The target was a bacterial anti-sigma factor antagonist from Pseudomonadota. Its binding site was largely helical, with a nonpolar patch bordered by serines on one side and charged residues on the other. The binder was a nanobody, numbered sequentially along its chain. All structures and binding outcomes here were computed, not measured.

Target sequence: MSVSIHTQTQGQIAKIKLKGRFNFSAHREFRDAYTSALTDAQVKSFEIDMQDVDYIDSSALGMLLLLKERADAERKEIQIVRCSPVVLDVFKVANFKNLFKIS

Starting nanobody: QVQLQESGGGLVQAGGSLRLSCAASGSISGALQLGWYRQAPGKLRELVAAIHIGGLIFYADSVKGRFTISRDNAKNTVYLQMNSLKAEDTAVYYCNAFYNYNGRVRGYWGQGTQVTVSS

Predicted complex (target, then binder):
């Protein structure tokens, strides 16, 4: 198991906290973590907390693009927060700031 | 709408090579990601290789040094050159592309091509 995922809804925000290595082995668990919130009418946005993510690769970029596509279909915004410098470098190379709010 | 069609799969001896092609019905030059996934019977679909906008290239550890992803924008085609094939590379291989449409992301998938590696 490469990542721990905790979810909670606070107000209109679905919060997803990731811990560990965010790579493709987490694909099913990550999809399961956001699926119910995608169709929940009270949820208006996602917050993906990456404070405890110590590894990300380009396979994780594809997982985030899939979430973005599905969230766009449901008119829900996504922000990604508390990224380490290593994670931010990957997002910079992938030009993700045009797709996600990153802080 | 973009349609993706894989070709080039088949039966090959261990140690051999195959080149997969993925023909897109539209331009691939602006794609956010062009990728190859595979799925063996009873296993989860896994990412094998990807080219991201900005030039980042990914290879799964199991294929590094053996597989090469490439693209030909003039032909709107993505390739996967597979060398030194092993039995564990046996799978259905899927082409995938993500696009940015005014801040919206759309993903497309091909129908897959079978690769079978015999000893």
């Amino acid at each position: 198991m490469s990542v721990s995922i905790h979810t909670q809804t606070q107000g209109q925000i679905a919060k997803i906290k990731l811990k560990g290595r965010f790579n493709f082995s987490a694909h099913r668990e990550f999809r399961d973590a956001y699926t119910s919130a995608l169709t929940d009418a009270q949820v208006k946005s996602f917050e993906i907390d990456m404070q405890d993510v110590d590894y990300i690769d380009s396979s994780a970029l594809g997982m985030l693009l899939l979430l973005k596509e599905r969230a766009d279909a449901e008119r829900k915004e996504i922000q990604i927060v508390r990224c380490s410098p290593v994670v931010l470098d990957v997002f910079k190379v992938a030009n993700f700031k045009n797709l996600f709010k990153i802080s | 709408q973009v349609q993706l069609q894989e070709s080039g799969g088949g039966l090959v001896q261990a140690g051999g090579s195959l080149r997969l092609s993925c023909a897109a019905s539209g331009s691939i030059s602006g794609a956010l990601q062009l990728g190859w996934y595979r799925q063996a019977p009873g296993k989860l679909r896994e990412l094998v290789a990807a080219i991201h906008i900005g030039g980042l290239i990914f290879y799964a550890d199991s294929v590094k040094g053996r597989f090469t992803i490439s693209r030909d924008n003039a032909k709107n085609t993505v390739y996967l050159q597979m060398n030194s094939l092993k039995a564990e590379d046996t799978a259905v291989y899927y082409c995938n592309a993500f696009y940015n449409y005014n801040g919206r992301v759309r993903g497309y998938w091909g129908q897959g091509t079978q690769v079978t590696v015999s000893s």

Initially, CDR1 and CDR3 covered the target's Leu65, Leu66 and Leu99, and CDR3 also hydrogen-bonded to its Lys68, Glu69 and Asp72. CDR2 lay against target residues Asp57 to Ser59, Leu61 and Val93, while the framework met target Phe24. Each candidate was made from the best design so far, the incumbent, and compared with it.

## Candidate 1: G54E+F98I+G107T

In CDR2, Gly54 grazed target Val93. In CDR3, Phe98 packed against target Leu65 and Leu66, and the Gly107 backbone hydrogen-bonded to target Glu69. With all three mutations installed, the nanobody was predicted to be a far inferior binder. No reliable pose emerged, and no single mutation could be blamed.

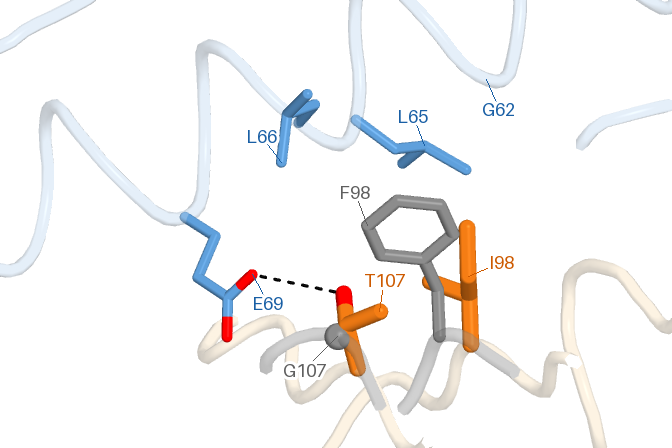
F98I and G107T near target Leu65, Leu66 and Glu69, with old side chains gray, new ones orange and target residues blue. Each close-up shows one of several predicted models, with close polar atoms joined by dashes; the description keeps to bonds found in a majority of the models.

## Candidate 2: G103H

Gly103 in CDR3 hydrogen-bonded through its backbone to target Lys68. Histidine here left predicted binding about the same, so the incumbent stayed. His103 kept that bond and added one to the backbone of target Asn98, which perhaps only repaid the cost of displacing water.

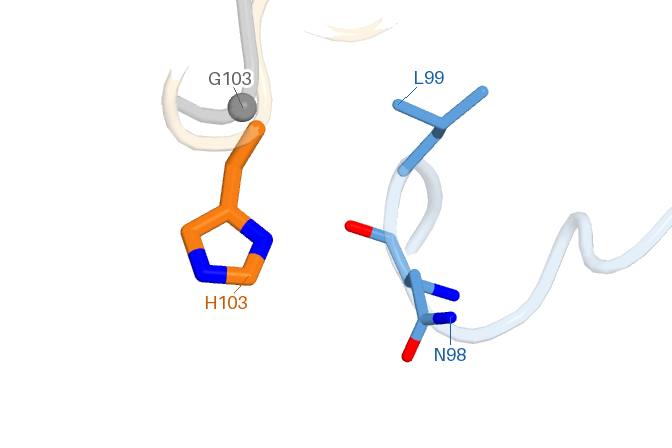
G103H beside target Asn98 and Leu99.

## Candidate 3: L56R

Leu56 in CDR2 rested against target Val93. Arginine rendered the binder less sticky in the model, with no dependable pose. A charged group was probably a poor partner for this nonpolar spot.

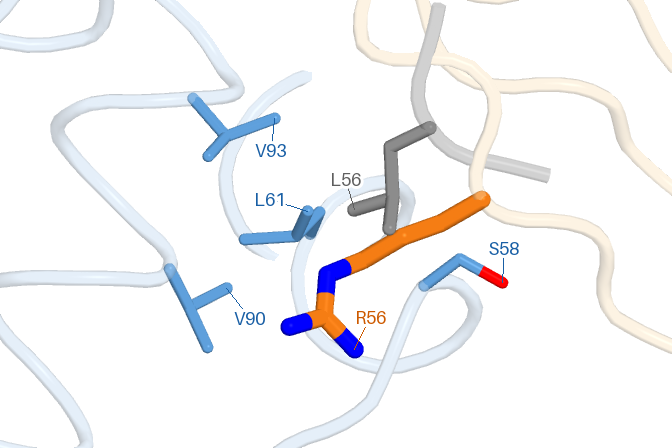
L56R near target Leu61, Val90 and Val93.

## Candidate 4: R104P

Arg104 in CDR3 lay against target Asp72. With proline installed, the nanobody was expected to bind far more weakly and could not be placed with confidence. Proline removes both the positive charge and the backbone NH, and its ring may have distorted the loop.

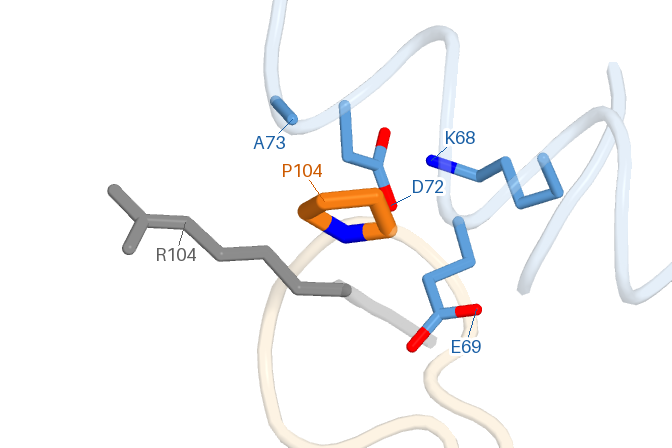
R104P overlaid on the earlier pose, near target Lys68, Glu69 and Asp72.

## Candidate 5: L56K+F58H+F98M

Leu56 touched target Val93, Phe58 in CDR2 covered target Asp57 to Ser59, and Phe98 met target Leu65 and Leu66. These mutations together worsened predicted binding. Met98 kept both leucines, but Lys56 found no stable partner and His58 lost Asp57. Binder Tyr37 and Val105 also lost target Phe24 and Leu65, respectively. The lost packing apparently outweighed a new salt bridge from Arg104 to target Asp72.

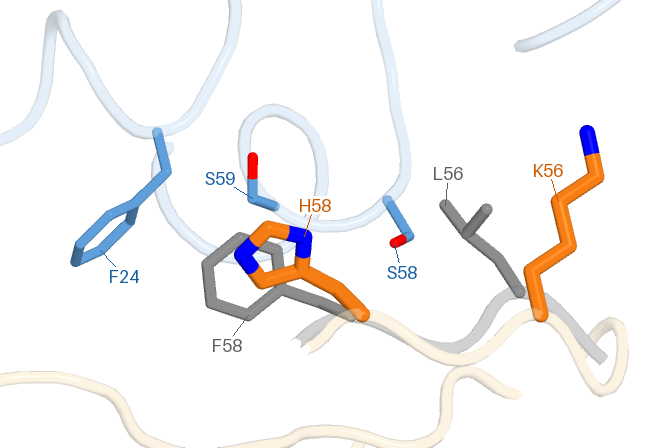
F58H and L56K near target Phe24, Ser58 and Ser59, with the old binder overlaid on the new pose.

## Candidate 6: F58Y+N100D+G107S

Phe58 covered target Asp57 to Ser59, Asn100 in CDR3 touched target Leu99, and Gly107 bonded to target Glu69. The combination made the binder far stickier in the model and became the incumbent.

Tyr58 lost Asp57 but gained a backbone hydrogen bond to target Ser58, Asp100 retained Leu99, and binder Tyr37 left target Phe24. Ser107 kept the backbone bond to Glu69 and added a side-chain bond. Hydroxyls suit carboxylates, so this plausibly helped, although no mutation was tested alone.

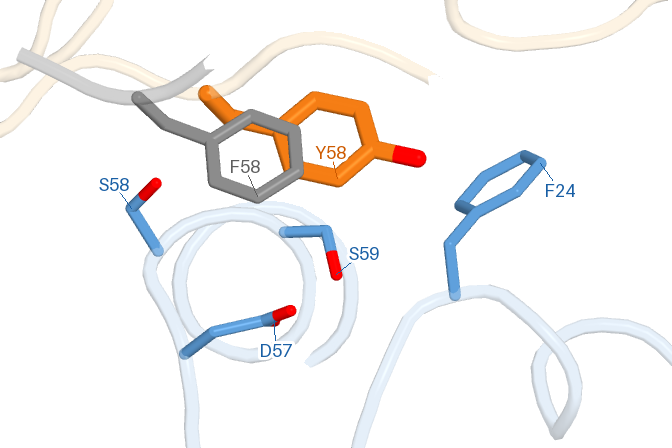
F58Y beside target Phe24, Asp57, Ser58 and Ser59.

## Candidate 7: G54D+Y58F+G103N

Gly54 brushed target Val93, Tyr58 engaged target Ser58 and Ser59, and Gly103 bonded to target Lys68. With these mutations installed, the nanobody was predicted to be a much poorer binder. Asn103 kept its bond, while Phe58 reached target Phe24 but lost the bond to Ser58. That loss may have mattered, as may pressing the charged Asp54 against Val93.

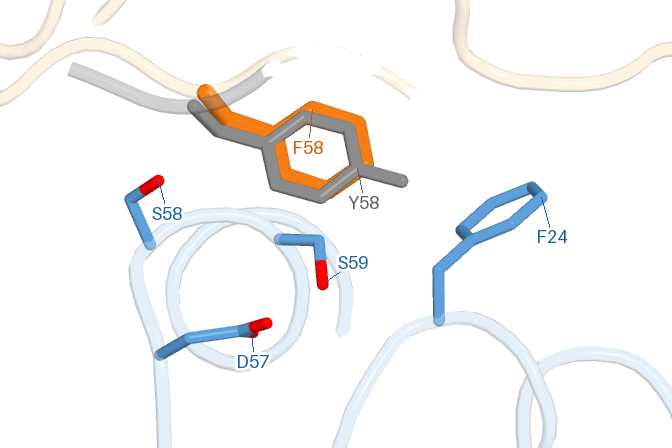
Y58F near target Phe24, Ser58 and Ser59.

## Candidate 8: F98Y

Phe98 sat against target Leu65 and Leu66. Adding a hydroxyl worsened predicted binding. Tyr98 touched the same leucines, and Arg104 gained a hydrogen bond to the backbone of target Asp72, so the contacts did not explain the decline.

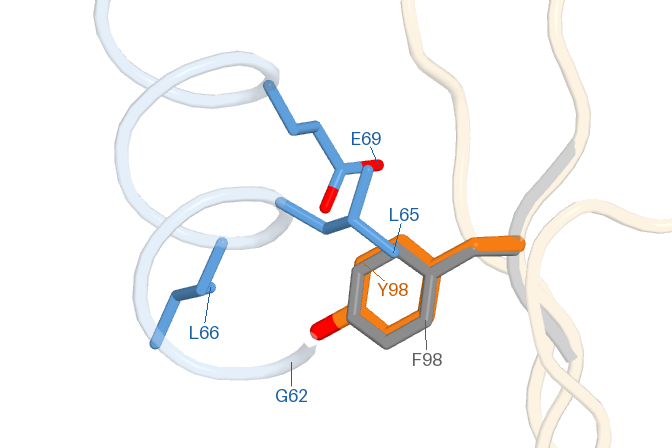
F98Y beside target Leu65, Leu66 and Glu69.

## Candidate 9: H52F+D100N+S107G

His52 in CDR2 touched target Leu61, Asp100 met target Leu99, and Ser107 hydrogen-bonded to target Glu69. These mutations left the binder less sticky in the model. Phe52 spread across target Ser58, Leu61, Gly62 and Leu65, and Asn100 kept Leu99, but Gly107 only grazed Glu69. Binder Leu47 also lost target Ser59. The added packing may not have compensated for the missing hydrogen bonds.

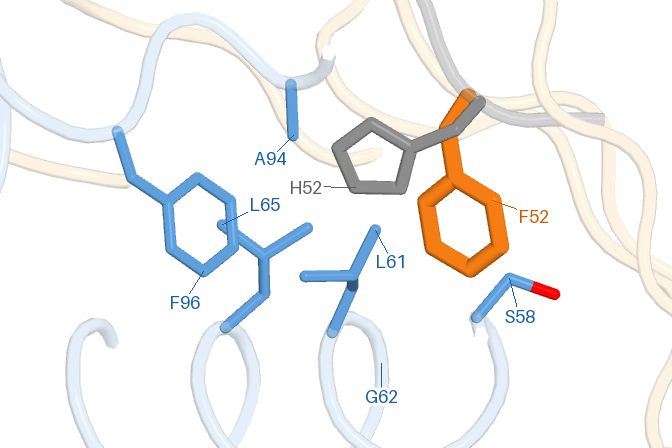
H52F among target Ser58, Leu61, Gly62 and Leu65.

## Candidate 10: H52D

His52 lay against target Leu61. With aspartate installed, the nanobody was predicted to be a superior binder, and it became the incumbent. Asp52 hydrogen-bonded to target Ser58, and Gln33 in CDR1 gained a bond to that serine's backbone. Binder Leu56 shifted from target Val93 toward Asp57. The short hydrogen-bond acceptor probably helped polar contacts form around Ser58.

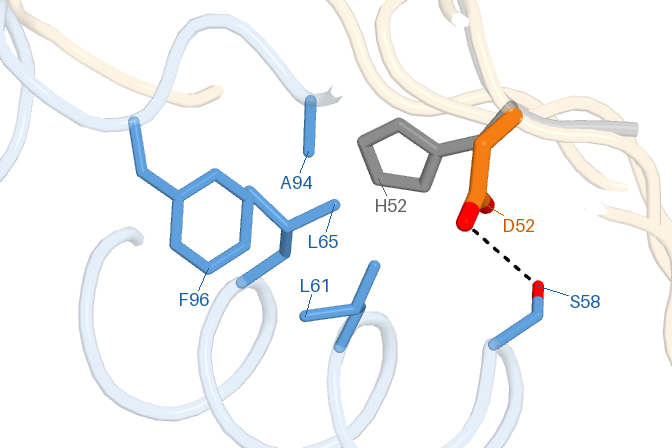
H52D near target Ser58, Leu61 and Leu65.

## Candidate 11: D52T+I57L+R104H

Asp52 bonded to target Ser58, Ile57 in CDR2 skimmed the same serine, and Arg104 touched target Asp72. The three mutations weakened predicted binding. Leu57 and His104 kept their predecessors' contacts, but Thr52 met Ser58 without a hydrogen bond, although Tyr58 regained its backbone bond there. Losing either the aspartate's bond or the arginine's charge could have contributed.

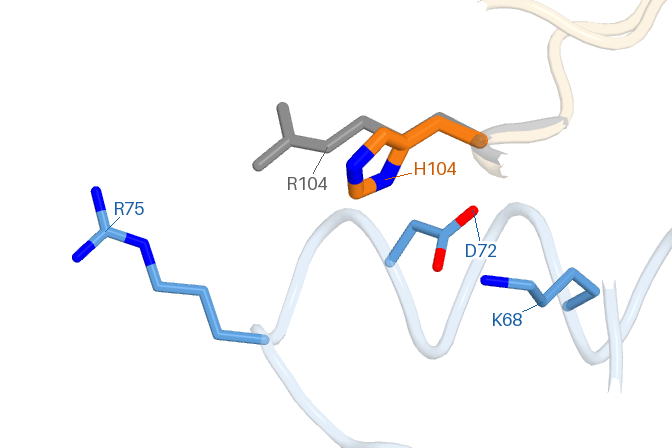
R104H near target Lys68, Asp72 and Arg75.

## Candidate 12: L32Q+L56S+I57P

Leu32 in CDR1 packed against target Leu65 and Leu99, Leu56 met target Asp57 and Ser58, and Ile57 grazed Ser58. This set rendered the binder much less sticky in the model, leaving no credible pose. Replacing two leucines with polar residues probably weakened packing, and proline may have strained CDR2.

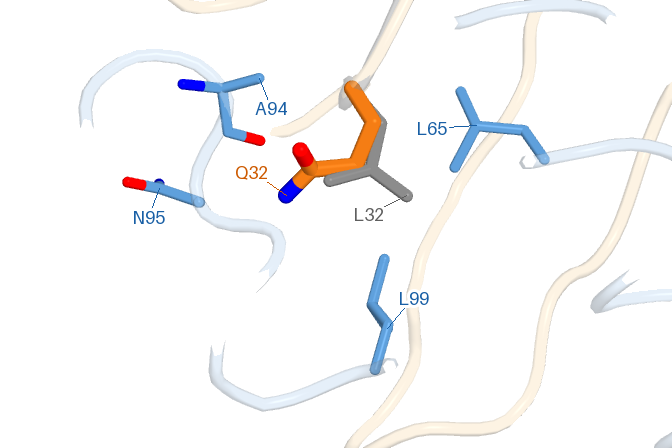
L32Q overlaid on the earlier pose, near target Leu65 and Leu99.

## Candidate 13: D52S+F98S+V105M

Asp52 bonded to target Ser58, and Phe98 covered target Leu65 and Leu66. Val105 in CDR3 nestled among target Leu65, Lys68, Glu69 and Leu99, its backbone bonding to target Asp72. With these mutations installed, the nanobody was expected to be a far inferior binder, and its placement was uncertain. Ser98 may have left the leucines uncovered while Met105 crowded a snug space.

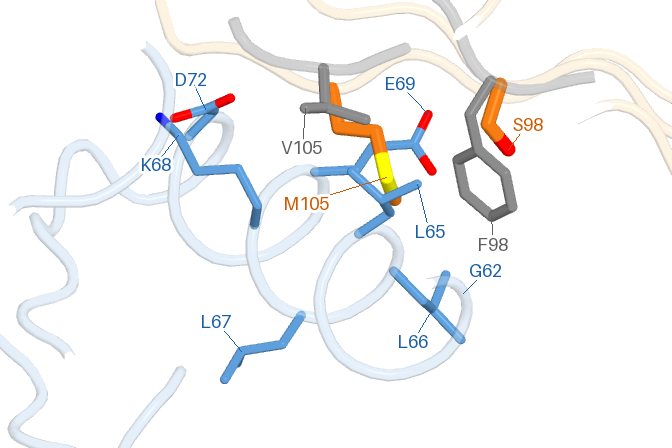
V105M and F98S overlaid on the earlier pose, near target Leu65, Leu66, Lys68 and Glu69.

## Candidate 14: Q33L+G103F+R104W

Gln33 hydrogen-bonded to the backbone and side chain of target Ser58, Gly103 bonded to target Lys68, and Arg104 met target Asp72. These hydrophobic replacements greatly worsened predicted binding, and no convincing pose remained. Leucine cannot make glutamine's side-chain bonds, and two aromatic rings may have suited the site's charged edge poorly.

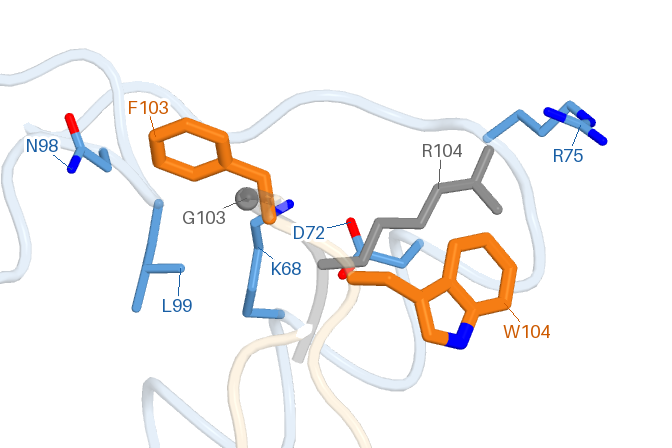
G103F and R104W overlaid on the earlier pose, near target Lys68, Asp72 and Asn98.

## Candidate 15: L56I+Y58F+S107G

Leu56 touched target Asp57 and Ser58, Tyr58 covered target Ser58 and Ser59, and Ser107 bonded to target Glu69. The mutations made the binder far less sticky in the model. Ile56 met target Val93 and made a backbone bond to Ser58, Phe58 added Asp57, and Gly107 retained only its backbone bond. The lost hydroxyls were plausible causes, but could not be separated from the change at position 56.

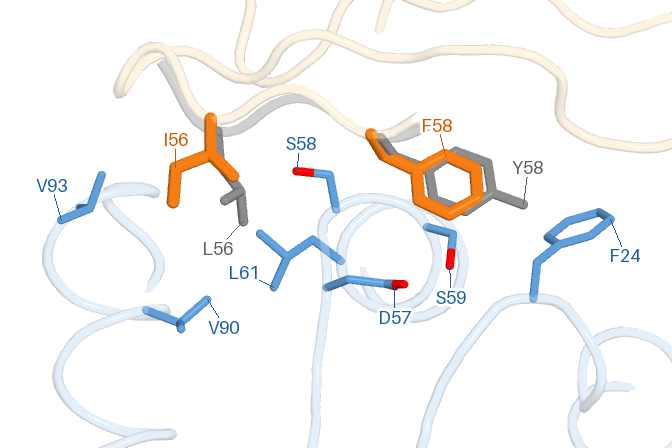
Y58F and L56I near target Asp57, Ser58, Ser59 and Val93.

## Candidate 16: I51R+L56M+F98Y

Ile51 in CDR2 had no consistent target contact, Leu56 met target Asp57 and Ser58, and Phe98 covered target Leu65 and Leu66. With these mutations installed, the nanobody was predicted to be a better binder and became the incumbent.

Arg51 only brushed Ser58, Tyr98 kept both leucines, and Met56 extended its packing to target Val90. Binder Leu44 and Asp52 picked up target Arg28 and Leu61, respectively. Methionine's flexible, nonpolar reach was a plausible benefit, though it was not isolated. F98Y alone had been unfavorable, so it was either offset here or dependent on context.

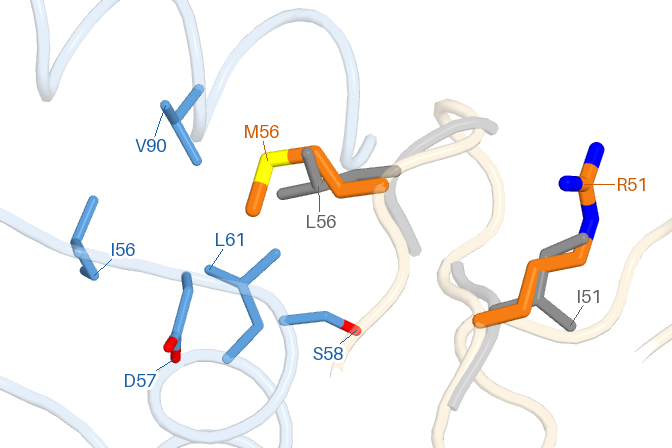
L56M and I51R near target Asp57, Ser58 and Val90.

## Candidate 17: G54I

Gly54 made only a glancing contact with target Val93. Isoleucine worsened predicted binding, even though it packed against target Val93 and Ala94 and Met56 gained target Leu61. The contacts did not account for this, but CDR2 may have needed glycine's backbone freedom.

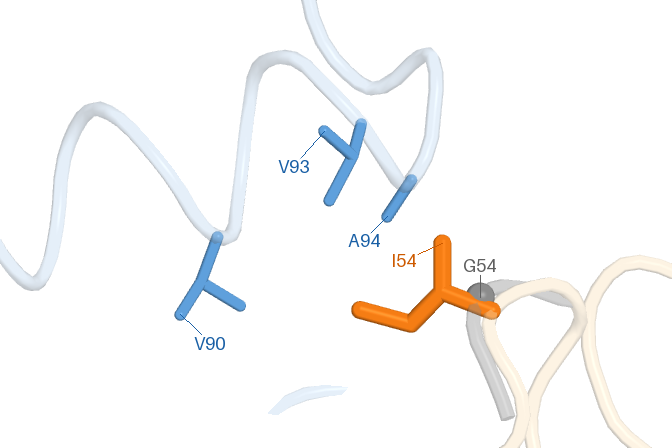
G54I beside target Val90, Val93 and Ala94.

## Candidate 18: V105Y

Val105 sat among target Leu65, Lys68, Glu69 and Leu99 and bonded to target Asp72. Tyrosine rendered the binder far less sticky in the model, with no trustworthy pose. The ring was probably too large for a space that valine already filled.

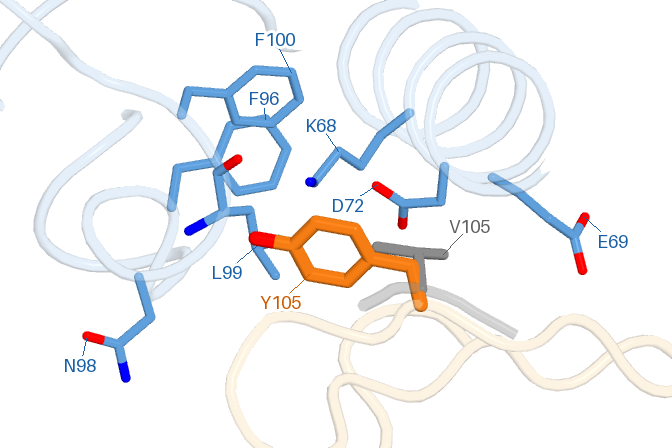
V105Y overlaid on the earlier pose, near target Lys68, Glu69, Asp72 and Leu99.

## Candidate 19: S107T

Ser107 hydrogen-bonded to target Glu69 through both backbone and side chain. With threonine installed, the nanobody was predicted to be an inferior binder. Both bonds survived, leaving the decline unexplained, although the extra methyl group may have constrained the loop.

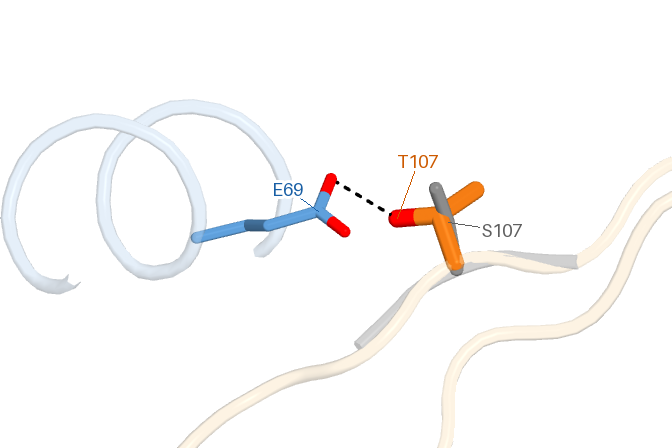
S107T beside target Glu69.

## The final design

Candidate 16 was the best overall, carrying I51R+H52D+L56M+F58Y+F98Y+N100D+G107S. It was predicted to bind far better than the starting nanobody, with a confidently modelled interface.

Final nanobody: QVQLQESGGGLVQAGGSLRLSCAASGSISGALQLGWYRQAPGKLRELVAARDIGGMIYYADSVKGRFTISRDNAKNTVYLQMNSLKAEDTAVYYCNAYYDYNGRVRSYWGQGTQVTVSS

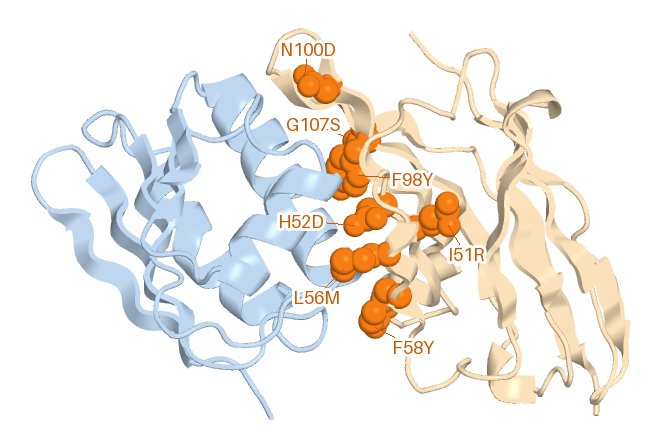
The final complex, with the target pale blue, the binder pale orange and side chains that differ from the start as orange spheres.

## What the target wanted

The predictions favored nonpolar cover for target Leu65, Leu66 and Leu99, supplied by binder Leu32, an aromatic ring at position 98 and a compact Val105. They also favored keeping framework Leu47 against target Phe24 and Ser59, with a flexible, uncharged side chain such as Met56 reaching target Val90.

Around this patch, the predictions favored well-placed polar groups. Gln33 hydrogen-bonded to target Ser58, and aspartate outperformed histidine at position 52, although its own bond to that serine did not persist in the final model. Ser107 bonded to target Glu69, while Arg104 and the Val105 backbone met target Asp72. Tyr58 and Asp100 belonged to the most successful combination, but their individual contributions remained unknown.

The predictions argued against positive charge at binder position 56, replacing Gly54, proline at 104, bulk at 105 and even threonine at 107. An added contact was not enough by itself, since several candidates gained packing or hydrogen bonds without any gain in predicted binding.